# Nanobody variants against a putative Streptococcus bacteriocin transport accessory protein

Target sequence: MTRYEEAVSAFEPITVAQARERIASEAKFILFMGYPTCPFCQRFVPKLSVVAKEIDAKIAYINSQDWNQAEDIQAFRKRYGIATVPALFVAENGAAKVVCDSSLSLEDIEDFIS

Starting nanobody (VHH) sequence: QVQLQESGGGLVQPGGSLRLSCAASGFTSNIAIMSWVRQAPGEGREWVSSIMVSDGETYYDDSVKGRFTIARDNVKNTLYLLMDSLKSDDTAVYYCTTMVRVGRRKIVTDVWGQGTQVTVSS

Modelled complex:
Amino acid sequence: MTRYEEAVSAFEPITVAQARERIASEAKFILFMGYPTCPFCQRFVPKLSVVAKEIDAKIAYINSQDWNQAEDIQAFRKRYGIATVPALFVAENGAAKVVCDSSLSLEDIEDFIS
Amino acid sequence: QVQLQESGGGLVQPGGSLRLSCAASGFTSNIAIMSWVRQAPGEGREWVSSIMVSDGETYYDDSVKGRFTIARDNVKNTLYLLMDSLKSDDTAVYYCTTMVRVGRRKIVTDVWGQGTQVTVSS
């Protein structure tokens, strides 16, 4: 099991349709988007996993290369300006924010999702 | 800061049409995405449609594809939603909203309008 696979195993895999439902219905929703062979994702997602465990945050996950959802993923990424992966998305109280930066520190990640 | 003002809502019969407008004023240069979002009574906010400021590319929720058209007049800084073939389940308050670019790698929701009521009933 790769470090990527180990890190995302703690996350909840969801569909884009489920992400849209969660954004509409939940007070706070946190999503990671990436794919297993992406080097930047491999660097980023272990950091996200450490932070999520430390603060007991629930992280949803979409594999950005899931070809069964390719059109939905493209539309979602355009809707929210998700230009690159790894992407960290937070929706809270009707607002959304996205950062696409694998170089974030653990502190930066915690600040973004808190 | 940006201010958004929606207009054009009203009461229509099923199958009818409406055109919603959203006038944007103030500092608009960082707007990356303009969107329509709706909220029916007792429900969460549901994304309807977006337009990308940079290239004009448009996106729609499946429930409105083929019936609604989003457009933007960048000279007037006005966003439109042309709504055709309206159904009773399109009844909602419609909000205009923006997302802005903050730095190179971050996009955030910035501003919401007050909303305009659309009611579809016979």
């Amino acid at each position: 099991m790769t470090r990527y696979e180990e890190a995302v195993s703690a996350f909840e895999p969801i569909t884009v349709a489920q992400a849209r439902e969660r954004i509409a219905s939940e007070a706070k929703f946190i999503l990671f988007m990436g794919y297993p062979t992406c080097p930047f994702c491999q660097r980023f997602v272990p950091k996200l996993s450490v932070v999520a465990k430390e603060i007991d945050a629930k992280i949803a996950y979409i594999n950005s290369q899931d070809w069964n959802q390719a059109e939905d993923i493209q539309a979602f990424r355009k809707r929210y300006g998700i230009a690159t992966v790894p992407a960290l998305f937070v929706a809270e109280n009707g607002a959304a924010k996205v950062v696409c930066d694998s170089s974030l520190s653990l502190e930066d990640i915690e600040d973004f999702i808190s | 800061q940006v201010q958004l003002q929606e207009s054009g809502g009203g009461l229509v019969q099923p199958g009818g049409s409406l055109r919603l407008s959203c006038a944007a004023s103030g500092f608009t240069s960082n707007i990356a995405i303009m969107s329509w979002v709706r909220q029916a009574p007792g429900e969460g906010r549901e994304w309807v449609s977006s337009i990308m400021v940079s290239d004009g590319e448009t996106y729609y929720d499946d429930s409105v594809k083929g019936r609604f058209t989003i457009a933007r007049d960048n000279v007037k800084n006005t966003l439109y939603l042309l709504m055709d073939s309206l159904k009773s389940d399109d009844t909602a308050v419609y909000y205009c909203t923006t997302m802005v670019r903050v730095g190179r790698r971050k996009i955030v929701t910035d501003v919401w309008g007050q909303g305009t009521q659309v009611t579809v009933s016979s």

The site on this putative bacteriocin transport accessory protein combines a helix carrying A75, K78, R79 and Y80, followed by G81, with a strand from A95 to V99, followed by C100 and D101. The binder meets the helix mainly through CDR1, CDR2 and framework W47, while CDR3 forms backbone hydrogen bonds along the strand.

Both chains are numbered sequentially, without an antibody numbering scheme. Every mutation is in the binder and is made on the best design so far. All structures and outcomes here are computed, and only experiments could confirm them.

## 1. R105G

Binder R105, in CDR3, hydrogen-bonds to the backbone of target C100 and rests against C100 and D101. What happens when glycine removes its side chain?

Result: The modelled interaction gets weaker, and the starting design stays. The mutant cannot be placed reliably on the target. Glycine can still make backbone hydrogen bonds, so the arginine side chain may help to position the loop.

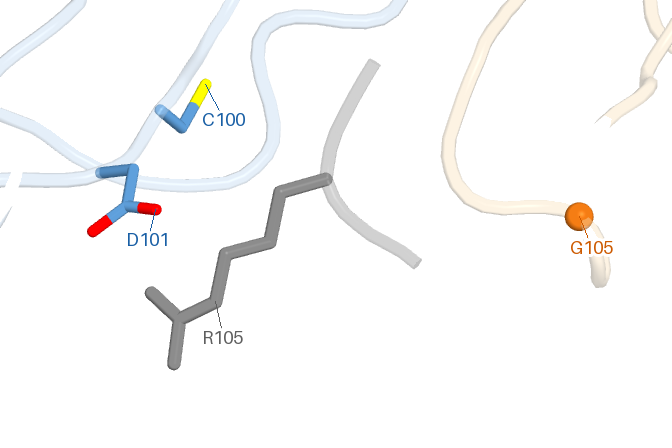
R105G is laid onto the earlier pose, with the old residue gray, the new one orange and target C100 and D101 blue. The close-ups each come from a single predicted structure, whose polar contacts are dashed; the text counts only contacts that most of the models share.

## 2. S50Y

In CDR2, S50 just grazes target R79. How does a tyrosine fare here?

Result: Tyrosine weakens the modelled interaction, so serine is kept. No dependable binding arrangement emerges, perhaps because the ring crowds the target helix.

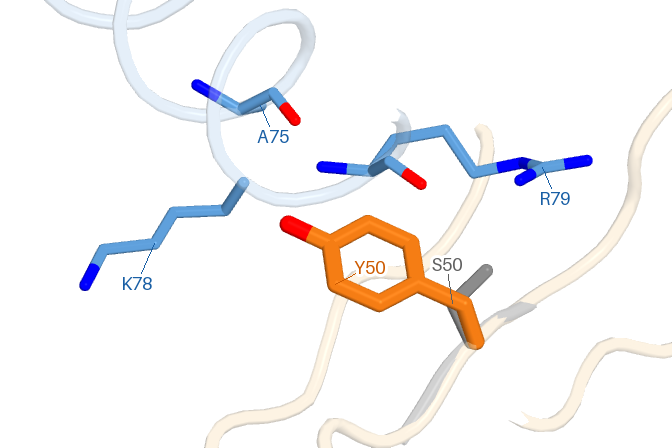
S50Y is overlaid on the earlier pose beside target A75, K78 and R79.

## 3. D110E

Binder D110, in CDR3, has no lasting contact with the target. What does the same charge do on a side chain one carbon longer?

Result: The modelled interaction gets stronger, and D110E is carried forward. E110 forms a salt bridge with target R79, packs against target A96 and hydrogen-bonds to its backbone. Binder K106 gains a backbone hydrogen bond with target C100, while binder T109 loses a hydrogen bond to the A96 backbone. The extra reach probably brings the carboxylate within range of R79, letting one residue link helix and strand.

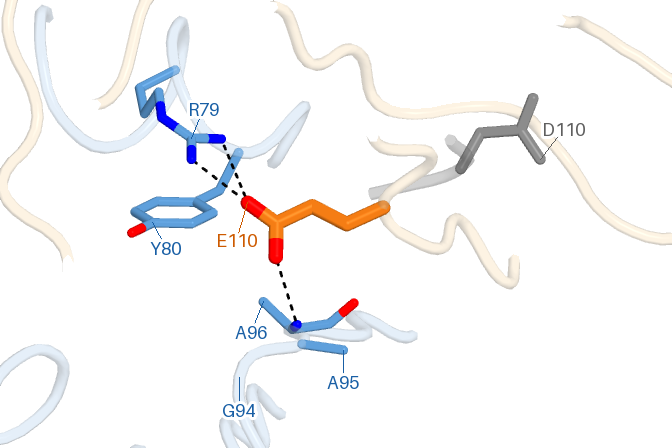
D110E is shown near target R79, Y80 and A96, with the old binder laid onto the new pose.

## 4. S35W

S35, in CDR1, lies against target R79. What follows when it becomes tryptophan?

Result: The modelled interaction becomes much weaker, and S35 stays. The mutant's position on the target is uncertain. A double ring may be too bulky for the space that serine occupies.

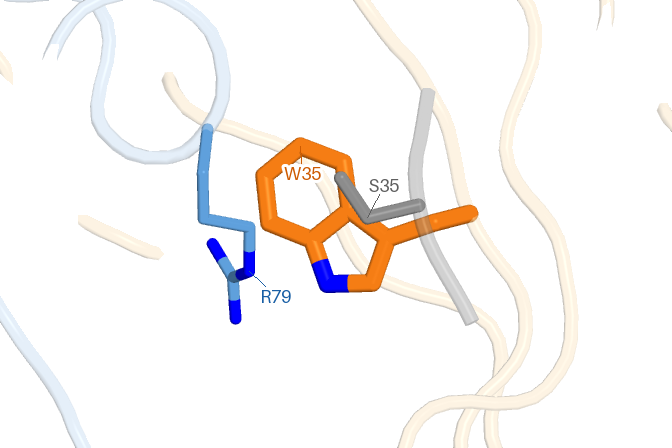
S35W is shown beside target R79.

## 5. T97W

At the base of CDR3, T97 makes only glancing contact with target R79. What is the effect of tryptophan here?

Result: This mutation greatly weakens the modelled interaction and is dropped. There is no trustworthy pose to inspect, but a large ring could disturb the base of the loop or crowd R79.

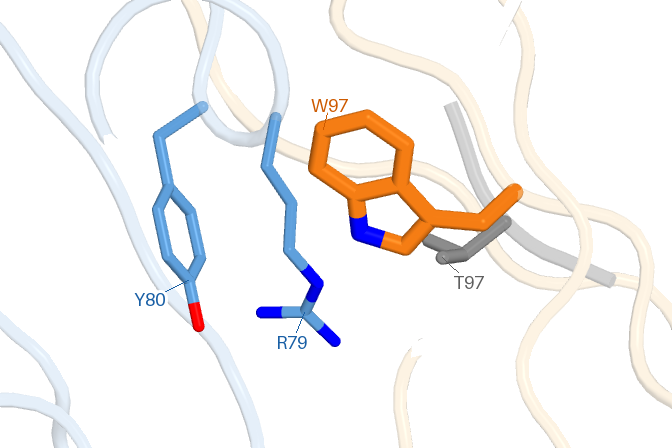
T97W appears with target R79 and Y80.

## 6. S35M

Methionine is unbranched, flexible and nonpolar. How does it compare with binder S35 against target R79?

Result: The modelled interaction is far weaker, so serine remains. No clear binding mode is found. Flexibility apparently cannot make up for added size or the lost hydroxyl.

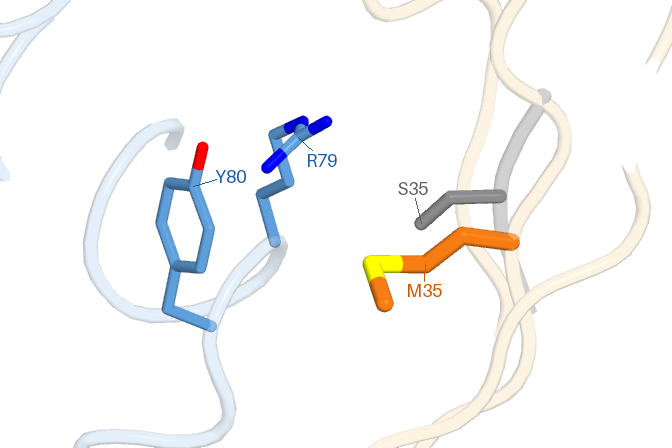
S35M is drawn next to target R79 and Y80.

## 7. S35R

What if binder S35, which touches target R79, becomes an arginine itself?

Result: Arginine leaves the modelled interaction much weaker and is not kept. Its contacts cannot be assigned with confidence. Size is again a plausible cause, and repulsion from R79 may add to it.

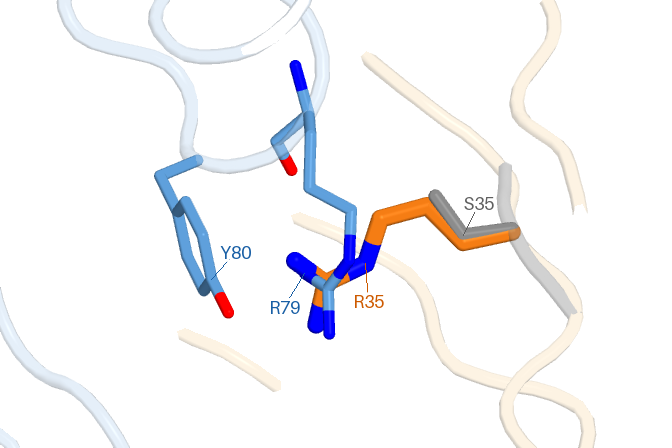
S35R is superimposed on the earlier pose near target R79 and Y80.

## 8. M99Y

Binder M99, in CDR3, nestles against target Y80. What comes of putting a tyrosine beside that ring?

Result: The modelled interaction weakens sharply, and M99 is retained. The mutant has no well-defined placement. Methionine can bend to fit an aromatic surface, whereas a rigid ring may fit this spot poorly.

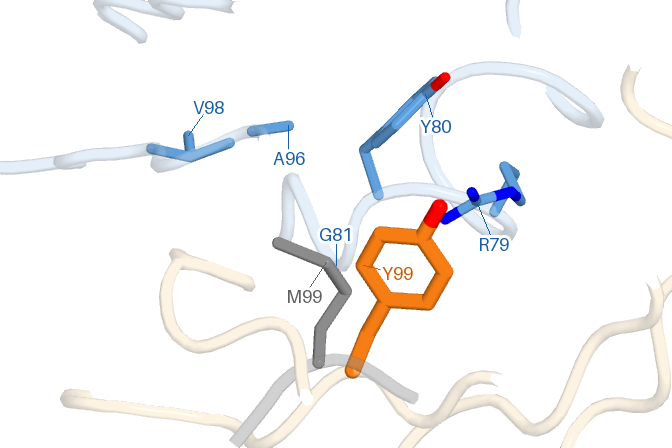
M99Y is laid onto the earlier pose among target Y80, G81, A96 and V98.

## 9. R105Y

In the best design so far, binder R105 only brushes target D108. How does the design respond to tyrosine at this position?

Result: A much weaker modelled interaction follows, so R105 stays. The mutant lacks a reliable pose, and so faint an original contact does not explain the loss. As with glycine, the arginine's charge or its influence on loop shape may be missed.

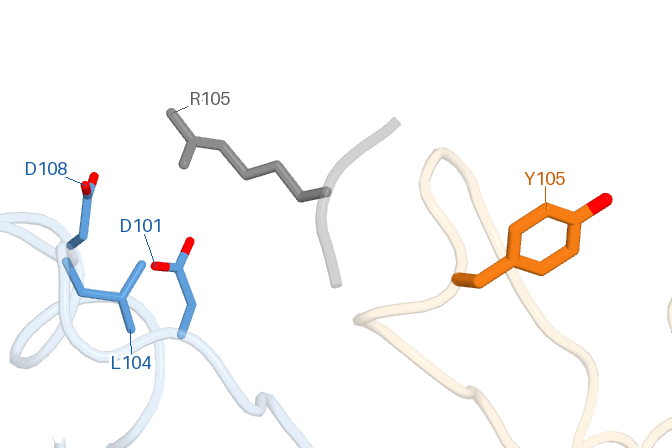
R105Y is overlaid on the earlier pose with target D101, L104 and D108.

## 10. R101L

Binder R101, in CDR3, makes no consistent contact with the target. What does exchanging it for nonpolar leucine do?

Result: The modelled interaction gets far weaker, and the mutation is set aside. No convincing complex is predicted, and the contacts offer no explanation.

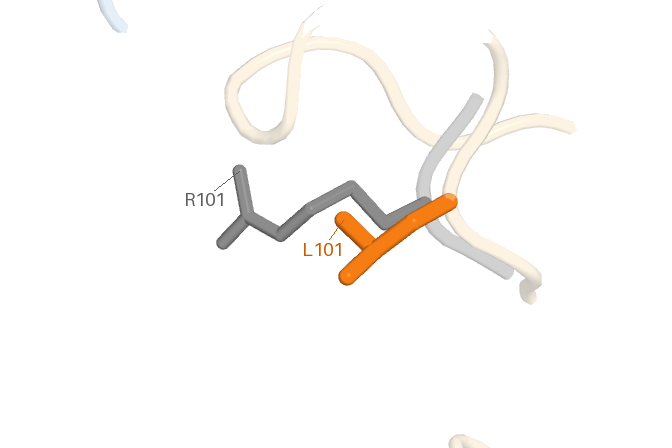
R101L is shown with no target residue close enough to draw.

## 11. E110W

Binder E110 forms a salt bridge with target R79, and both packs against and hydrogen-bonds to target A96. What changes with tryptophan in its place?

Result: Tryptophan makes the modelled interaction much weaker, so glutamate is kept. The binder adopts a different pose, in which W110 lies against the target's L106, E107 and E110 and hydrogen-bonds to the last of these. Together with the aspartate comparison, this suggests that the position needs both negative charge and reach.

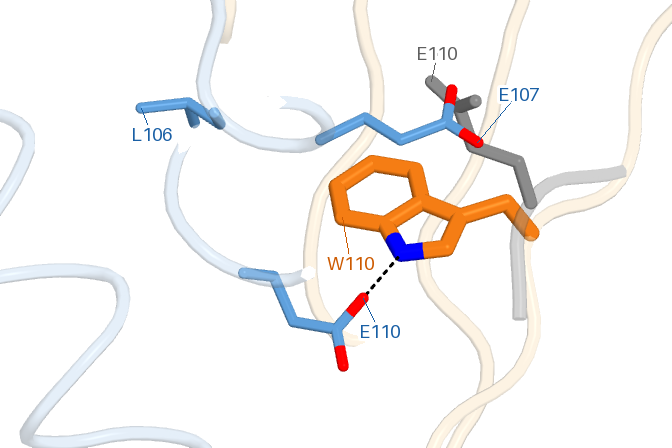
E110W is shown with the target's L106, E107 and E110, with the old binder laid onto the new pose.

## 12. S35D

Binder S35 sits against the positively charged target R79. How does a negatively charged aspartate perform there?

Result: The modelled interaction is greatly weakened, and S35 remains. With no reliable pose, there is no evidence of a salt bridge. Even aspartate is larger than serine, and its charge may be costly to bury in a tight space.

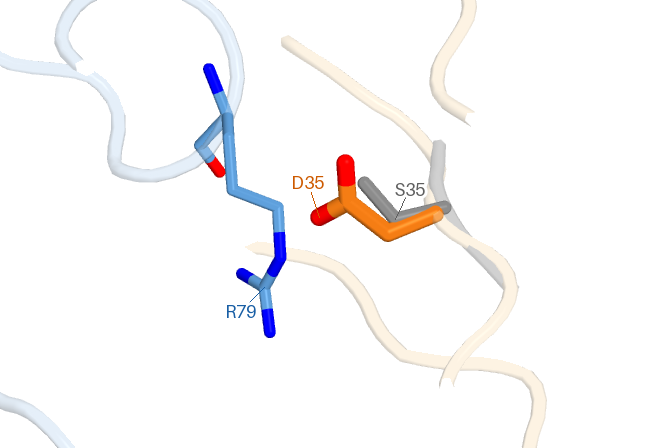
S35D is superimposed on the earlier pose beside target R79.

## 13. I33E

I33, in CDR1, contacts target K78 and R79. What happens when glutamate faces these basic residues?

Result: The mutant has a far weaker modelled interaction and is discarded. Its placement is unresolved. Lysine and arginine have long hydrocarbon stems, so this patch may suit a compact nonpolar partner better than an opposite charge.

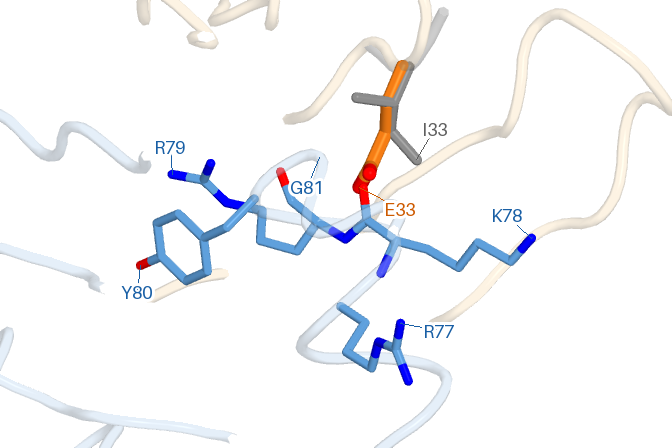
I33E is laid onto the earlier pose near target K78, R79 and Y80.

## 14. V108L

Binder V108, in CDR3, rests on target V98 and shares a backbone hydrogen bond with it. What difference does the longer leucine make?

Result: The modelled interaction becomes much stronger, and V108L joins D110E in the best design so far. L108 keeps the packing and hydrogen bond with V98 and also reaches target G81, although binder K106 loses its backbone bond with target C100. Leucine probably fills space beside G81, which has no side chain, that valine leaves open.

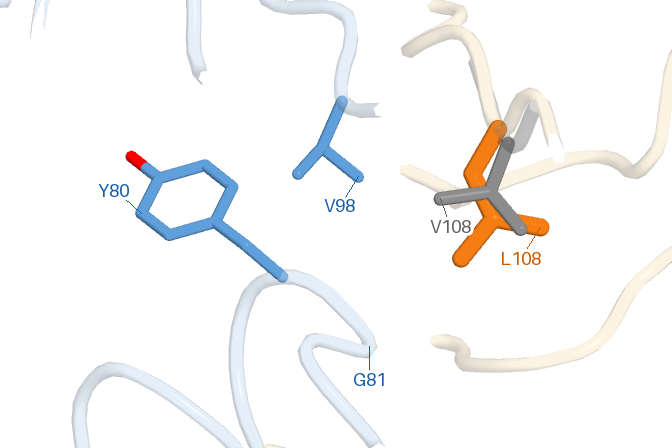
V108L appears among target Y80, G81 and V98.

## 15. S35Y

With L108 in place, binder S35 only skims target R79. What does tyrosine do in this setting?

Result: The modelled interaction turns out much weaker, so serine stays. Y35 does pack against R79, and binder E57 gains a salt bridge with target K78. These added contacts do not account for the outcome, but crowding would fit every replacement tried here.

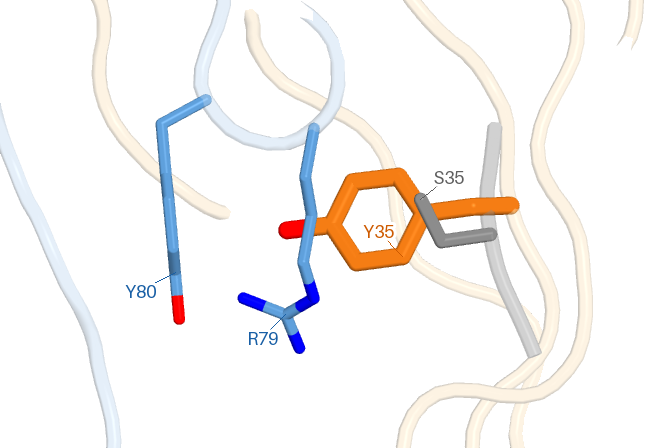
S35Y is drawn beside target R79 and Y80.

## 16. I33V

Binder I33 now lightly touches target K78, R79, Y80 and G81. What is the effect of trimming it by one carbon to valine?

Result: Valine strengthens the modelled interaction and is carried forward. V33 keeps light contact with K78, R79 and G81. Elsewhere, binder W47 gains packing against target A75, and binder K106 regains its backbone hydrogen bond with target C100. A smaller side chain that is still nonpolar may let the surrounding surfaces settle together.

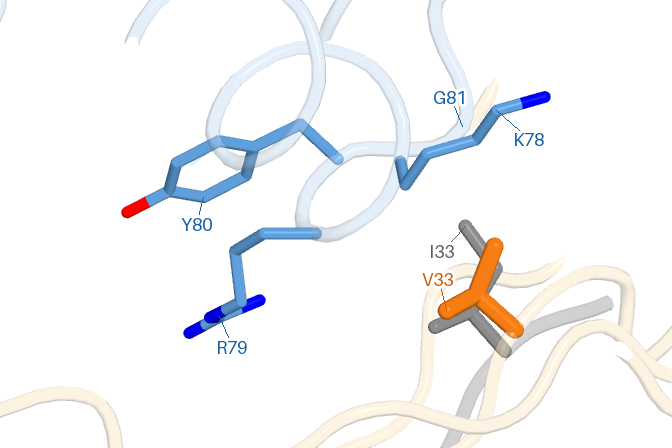
I33V is shown with target K78, R79, Y80 and G81.

## 17. L108Y

Binder L108 lies against target G81 and V98 and hydrogen-bonds to the V98 backbone. How does tyrosine compare?

Result: The modelled interaction gets weaker, and leucine is retained. Y108 preserves the backbone hydrogen bond but loses the packing against G81 and V98. Since leucine outperforms both valine and tyrosine, shape seems to matter more than sheer size.

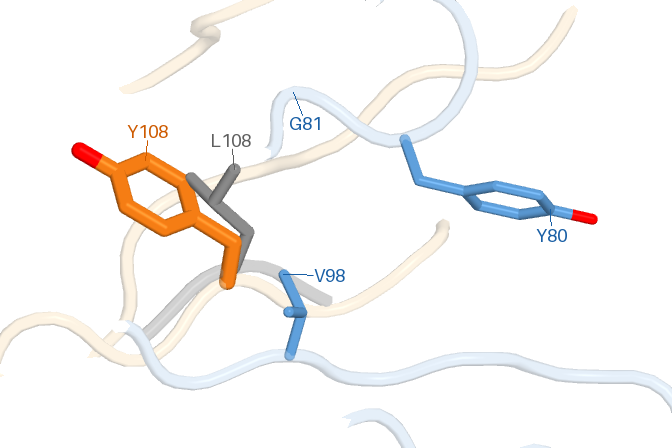
L108Y is shown near target Y80, G81 and V98.

## The best design and what the predictions favor

The best design overall carries I33V, V108L and D110E. Its modelled interaction is much stronger than that of the starting design, and its interface is predicted with confidence.

Final sequence: QVQLQESGGGLVQPGGSLRLSCAASGFTSNIAVMSWVRQAPGEGREWVSSIMVSDGETYYDDSVKGRFTIARDNVKNTLYLLMDSLKSDDTAVYYCTTMVRVGRRKILTEVWGQGTQVTVSS

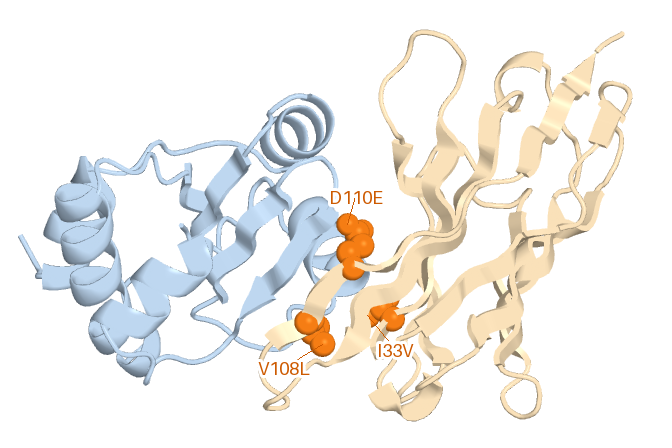
The whole final complex shows the target in pale blue, the binder in pale orange and the side chains that differ from the start as orange spheres.

Along the target strand, the predictions favor a CDR3 that pairs backbone to backbone: binder K106 with target C100, L108 with V98, and E110 with A96. Side chains reinforce this pairing. Binder position 110 does best with an acid long enough to reach target R79, and position 108 with a medium-sized aliphatic group spanning target G81 and V98. Binder K106 also forms a salt bridge with target D101, and binder I107 rests on target V99, though neither position is varied here.

At the target helix, binder W47 meets A75 and R79, while binder M52 and Y59 meet K78; these too are untested. Around them, the predictions favor flexible methionine at binder position 99 against target Y80, compact nonpolar valine at 33, and the small residues S35, S50 and T97.

They disfavor added bulk at 35, 50 and 97, aromatic replacements at 99, 108 and 110, and acids at 33 or 35, despite the positive charges nearby. They also favor keeping binder R101 and R105, even though neither is a main contact in the final interface.